User: The target is a NADAR domain-containing protein from Meloidogyne.

Target sequence: MIPFYSTTKEYFQFSNFHLVKFNIEGKVYLSTENYYQSSKAEFFNATNEIIAKISNEKPPIAKSLAHQIEINSPLTKIIDWQAVKVNIMKKGLEAKFSQNHELLNLLLLRRIKLLWKPRHQIPSGRWS

Starting minibinder: QEDDLAFFYQLVAAIFYAARPRKLKVKMRTEKAKDDDDLYVVVVKLYDDDDDDDDDPISVVVSPAMPKETAEEILAFLRDWNRSIQ

A model of the two together, with the target as the first chain:
């Protein structure tokens, strides 16, 4: 049984912070967080030096660095990012799980129904 | 919160990409929450591609209990995502 977010330690392969290598367009990434946040920094016109730093940093730090770039950007560009960010995340997730087949074995071998705890809701920013 | 959103994306991606290399058929639907007539969950089911009569698919509830309209919006999002992978 996997509660909605109290299980990231137990099922840490389902975390953006999980360290696993994958390749996208010839570049190796260390986590989906590093890919997402370096892509975000690139979208907001960060320098190649900053993008490379974010792509190799510890995931929590990469997240913080890209956030600082975003909040210092024009509002119109912040709005534009909202339209593309889901596809960026999907691309990172595709690469992670298609290139690291062992990560799927835990889900399949347990053959269990995953249940959400009633107290949690999916954040509204995605669905409503 | 952000962690909830990230976990949802990771879980769905893991499920969708588990099906491809193992040739599993993916079916998704809303279902009534067990103890609440007005709430629904989104369920993803994985069937053996060679056996459409599989009575024991791997079932994963991928959402909390929520109003039907919201659950159907999530279902539509997942169907669009799955289609884009195929």

Expert: Every structure and binding outcome discussed here is a computational prediction, not a measurement.

User: Is binding enhanced by the binder changes Y9I, A14F and I74V?

Expert: No, predicted binding is greatly diminished. In the parent, meaning the best design so far, helix 1's Y9 touches target M89 and A14 sits against target F14 and F97, while helix 2's I74 meets target W127. The variant has no reliable pose. Phenylalanine may overcrowd alanine's space, though no change is isolated.

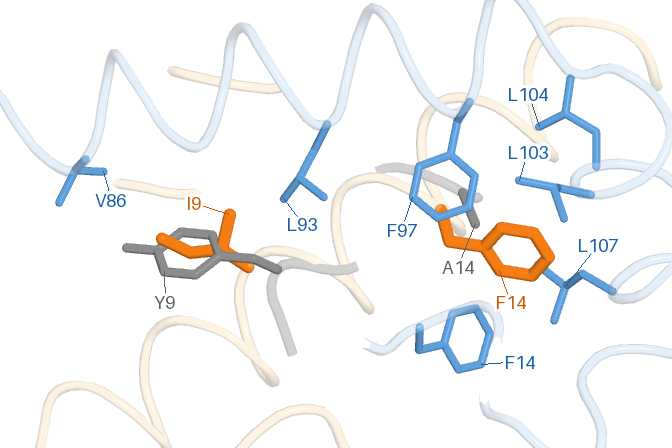
A14F and Y9I near target F14, V86 and F97, with old side chains gray, new ones orange and target residues blue. Each close-up shows one of several predicted models, with close polar atoms joined by dashes; some don't hold up in repeat predictions, and the text doesn't count them.

User: How would you tag D4W with I74M: better, worse or tie?

Expert: Better, by prediction, so this becomes the parent. In helix 1, D4 has no stable contact, whereas tryptophan lies against target F4, W116 and I122, plausibly burying nonpolar surface. M74 keeps isoleucine's contact with target W127. Either change could contribute.

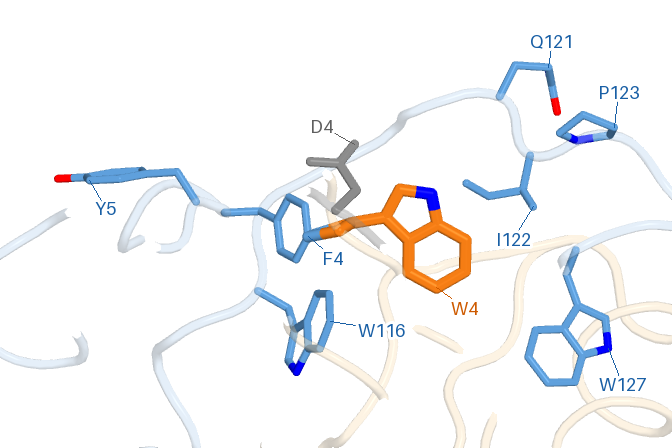
D4W beside target F4, W116 and I122.

User: Does the variant with Y17I, P21R and D56N retain less affinity than the parent?

Expert: No, it is predicted to hold far more, and all three carry forward. I17 keeps tyrosine's contacts with target E94 and F97 and adds S98. Previously unengaged positions join in: R21 rests against and hydrogen-bonds to target H101, and loop residue N56 forms a backbone hydrogen bond with target R110. Removing proline may also steady helix 1.

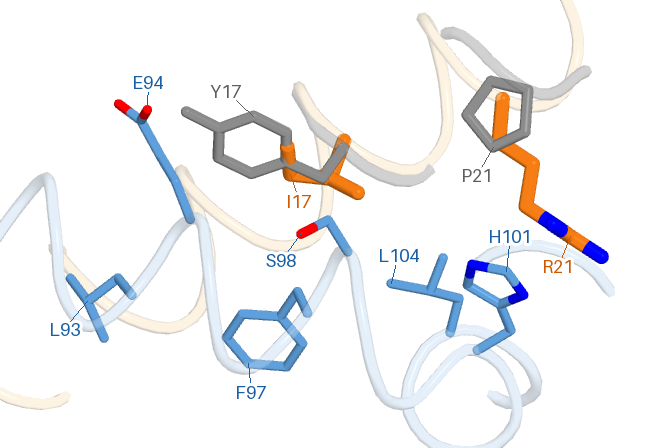
Y17I and P21R near target E94, F97, S98 and H101.

User: Should A6Y with E73M count as a gain-of-binding variant?

Expert: No, the predicted effect is neutral, and the parent stays. Helix 1's position 6 only grazes target F14 and N16 with either side chain. Helix 2's position 73 loses faint contacts around target W127. Both seem peripheral.

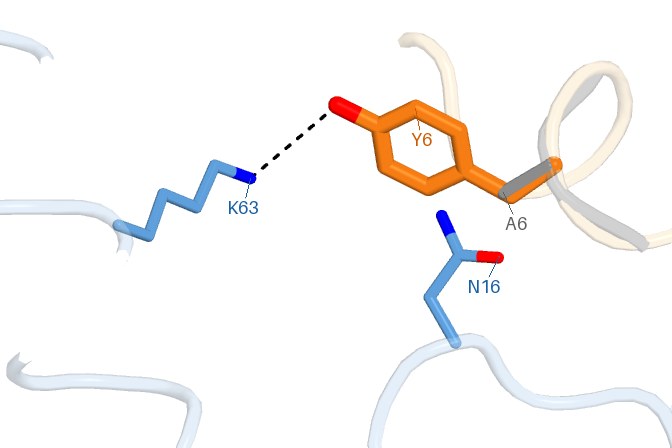
A6Y near target N16 and K63.

User: Do I15L and F77A enhance binding?

Expert: No, modelled binding is essentially unaltered. Leucine, similarly sized and nonpolar, preserves the contact with target L107. A77 gives up phenylalanine's contacts with target V86, K90 and W127, suggesting this part of helix 2 is dispensable.

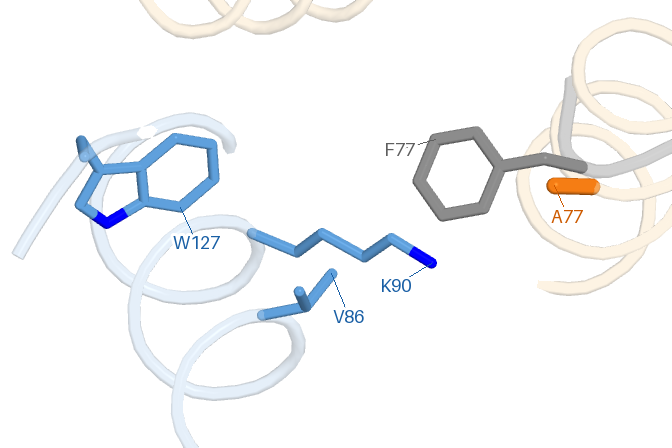
F77A beside target V86, K90 and W127.

User: Better, worse or tie for R20K with M74I?

Expert: A predicted tie. In helix 1, K20 loses only arginine's light touch on target S98. Isoleucine reaches target W127 as methionine does, so either nonpolar residue appears adequate.

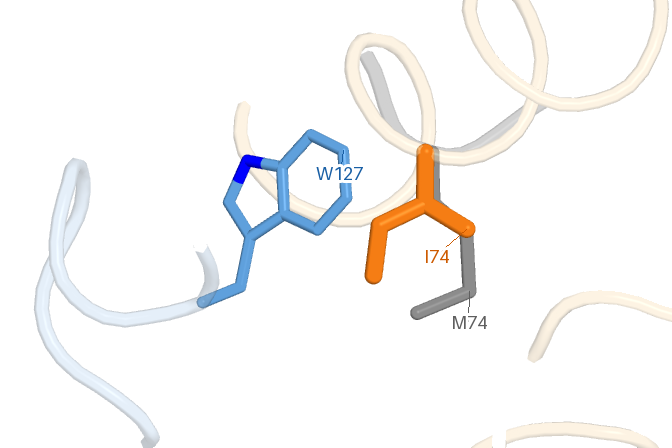
M74I beside target W127.

User: Is less affinity retained with W4D and Q10N?

Expert: No, computed affinity is about the same. D4 abandons target W116 and I122. In helix 1, Q10 hydrogen-bonds to target N16, T32 and K96; the shorter asparagine loses T32, keeps the others and bonds to target F14's backbone. Either tryptophan matters little or N10 compensates.

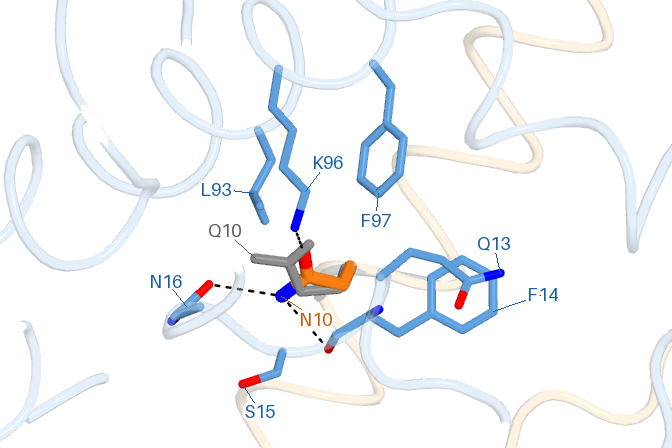
Q10N among target F14, N16 and K96.

User: Is L11G with R22D and I58F a gain-of-binding variant?

Expert: No, it loses predicted binding, and the pose moves. In helix 1, G11 loses target L114 and D22 scarcely reaches target L108, which arginine lies against. In strand 3, F58 trades isoleucine's contacts with target L107, L108 and R110 for a brush with I112. Poorer coverage of these leucines is a likely cause.

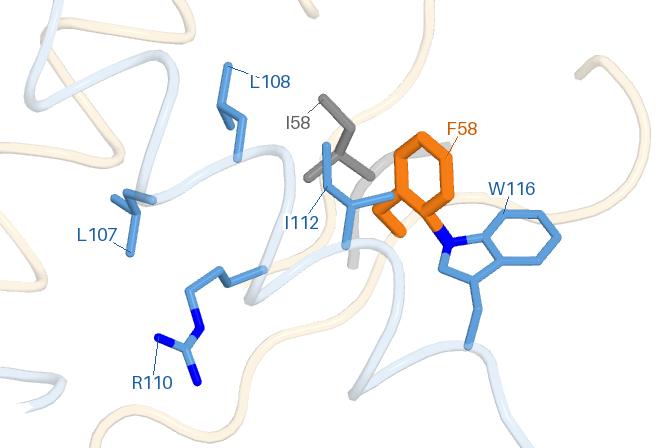
I58F near target L107, L108, R110 and I112.

User: Is binding enhanced by R22Y, A65I and M74Q?

Expert: No, it is diminished in the prediction, with a shifted pose. Y22 keeps target L108 and adds L104, and loop position 65 remains unengaged. Polar Q74 loses target W127, which may prefer a nonpolar partner. Binder F7 also slips off target Y11 and W116.

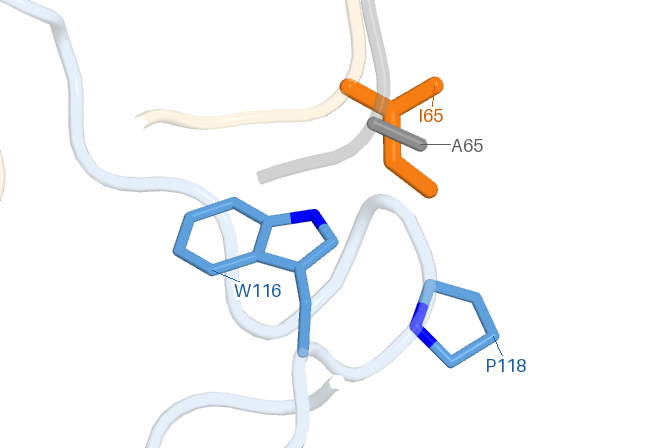
A65I near target W116 and P118.

User: Which tag fits L11F with I17A?

Expert: Worse, as modelled. F11 adds target F14 and L107 to leucine's L114 contact, while A17 keeps target F97, gains L104 and loses E94 and S98. Binder F7 and I15 lose target W116 and L107 respectively, so the bulkier ring may displace its neighbours, or alanine may be too small.

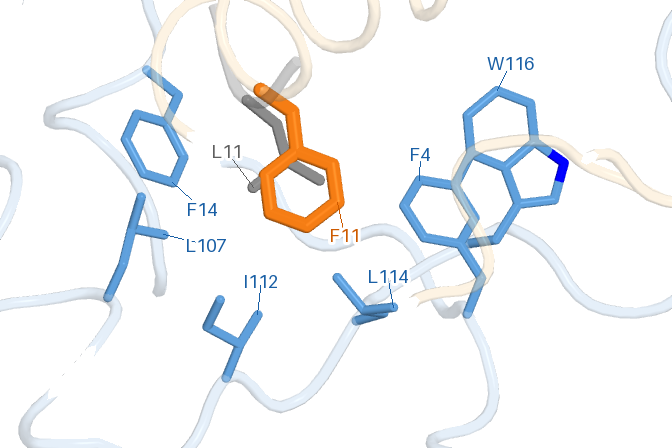
L11F among target F14, L107 and L114.

User: Does the F7L, A18K and M66I variant retain less affinity?

Expert: Yes, it is expected to retain less, and its pose shifts. In helix 1, F7 touches target Y11, F14, L114 and W116; leucine keeps only F14 and W116. K18 loses target L108 and brings charge beside L104, probably a poor match. Loop position 66 switches from target I122 to P123.

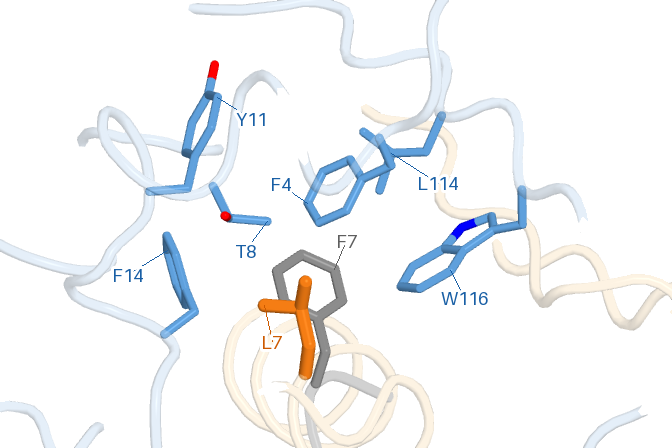
F7L among target Y11, F14, L114 and W116.

User: Should F7I with A18P be considered a gain of binding?

Expert: No, the predicted loss is large. I7 leaves phenylalanine's aromatic-rich site for target F4 and Y5. P18 keeps target L104 but loses L108, and proline, lacking a backbone NH, may distort helix 1.

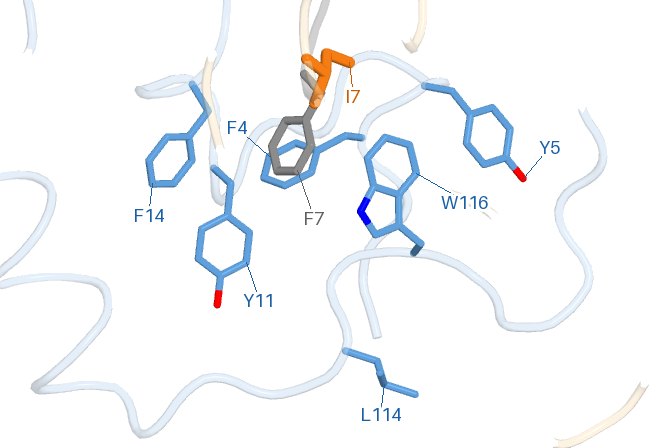
F7I near target F4, Y5, F14 and W116.

User: Do Q10R and E69Y enhance binding?

Expert: No, computed binding is sharply diminished, and no dependable pose emerges. The changes remove Q10's hydrogen-bonding amide and, in helix 2, the glutamate bonded to target S124. Long, positive arginine may fit badly beside target K96, although tyrosine could contribute.

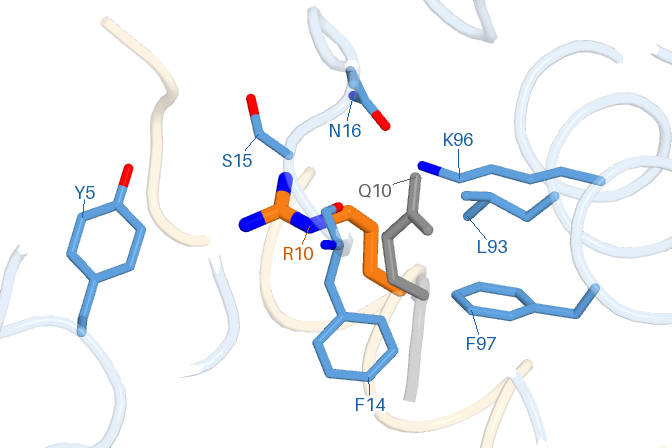
Q10R near target F14, N16 and K96.

User: What tag goes to A13Y, P64K and A65M?

Expert: Far worse, by prediction. In helix 1, Y13 adds target E94 to alanine's L93 and F97 contacts. In the loop, K64 loses proline's contact with target W116, and position 65 stays unengaged. The pose shifts and binder W4 and L5 lose contacts, perhaps because tyrosine pries the helix away.

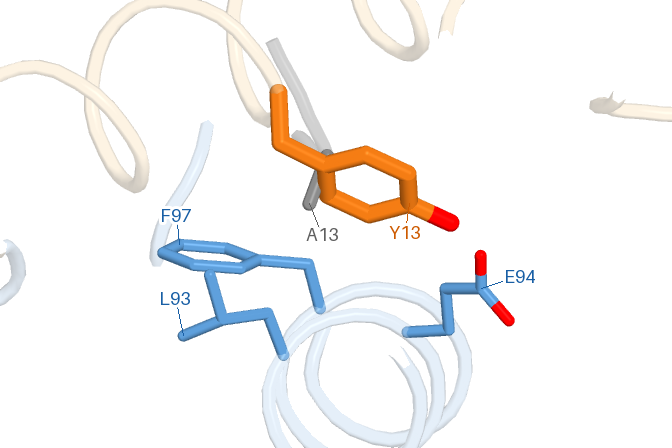
A13Y beside target L93, E94 and F97.

User: Is less affinity retained with R20K, R21P and E73A?

Expert: Yes, far less is predicted, and the binder shifts. K20 and A73 shed only marginal contacts, while P21 loses both the packing and the hydrogen bond with target H101. Since R20K and another change at 73 appear in earlier ties, R21P is the likeliest cause.

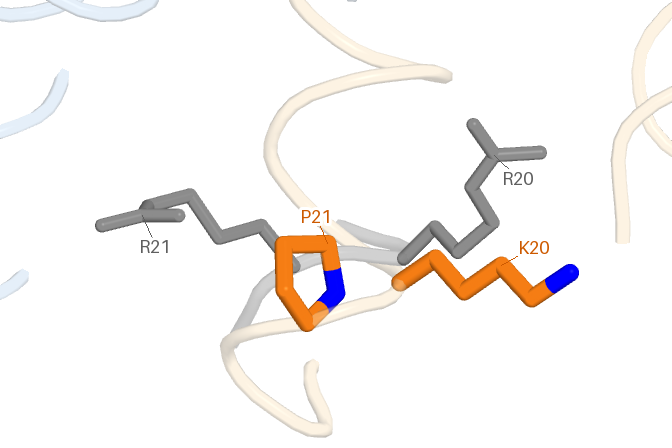
R21P and R20K, with the old binder laid onto the new pose and no target residue close enough to draw.

User: Does W4D with A18L and P57A gain binding?

Expert: No, it loses binding in the model. D4 keeps target W116 but not I122, and loop position 57 loses its backbone hydrogen bond to target R110. L18 adds target L107 to alanine's L104 and L108, while binder I58 loses L107 and L108, suggesting the larger side chain crowds it out.

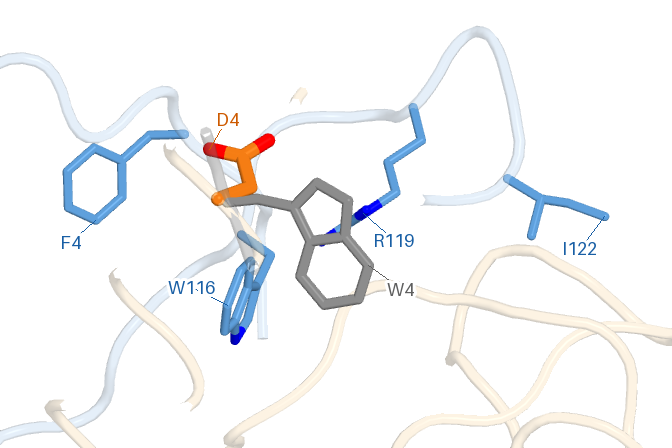
W4D near target W116 and I122.

User: Is binding enhanced by F8V, I15L and E69D?

Expert: No, predicted binding is essentially unchanged. In helix 1, V8 settles against target W116, which phenylalanine only grazes, and L15 keeps target L107. The shorter D69 loses the hydrogen bond to target S124, which therefore seems inessential.

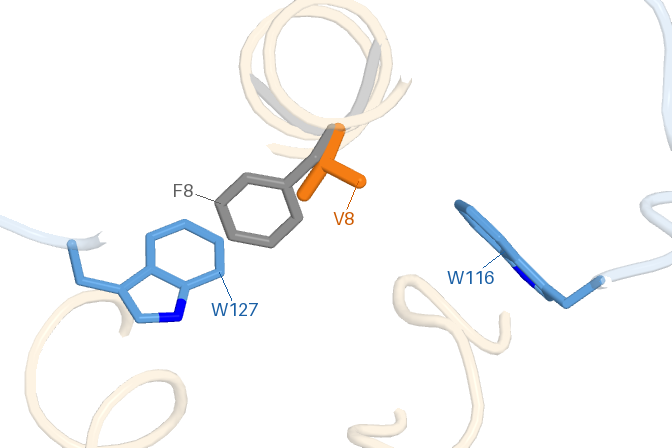
F8V near target W116 and W127.

User: Which design is best overall, and what does this target want?

Expert: The parent from step 3, carrying D4W, Y17I, P21R, D56N and I74M, has a confidently modelled interface and is predicted to bind far better than the start.

Final sequence: QEDWLAFFYQLVAAIFIAARRRKLKVKMRTEKAKDDDDLYVVVVKLYDDDDDDDDNPISVVVSPAMPKETAEEMLAFLRDWNRSIQ

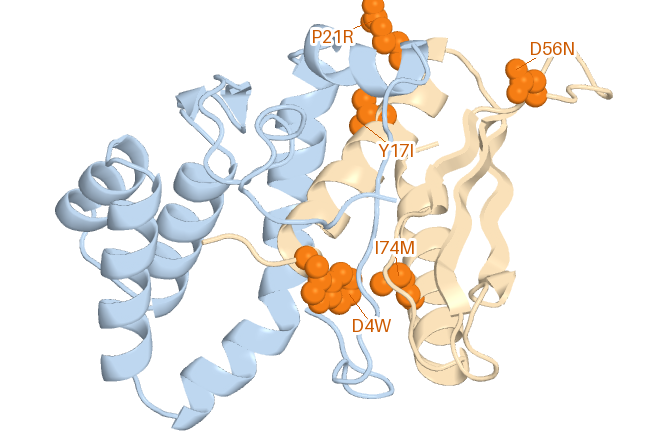
The final complex, with the target pale blue, the binder pale orange and side chains differing from the start as orange spheres.

Changes come in groups, so individual preferences are inferences. The predictions favor an interface carried by binder helix 1: aromatic F7 against target Y11, F14, L114 and W116; an amide at 10 bonding to target N16 and K96; medium-sized nonpolar residues at 11, 15 and 17; and small alanines at 13, 14 and 18 facing target F97 and nearby leucines. They also favor R21 at target H101, I58 against target L107 and L108, and a nonpolar residue at 74 for target W127. Binder positions 6, 8, 20, 69 and 77 look more tolerant.

They disfavor enlarging those three alanines, proline at 18 or 21, arginine at 10, and trading away F7's ring.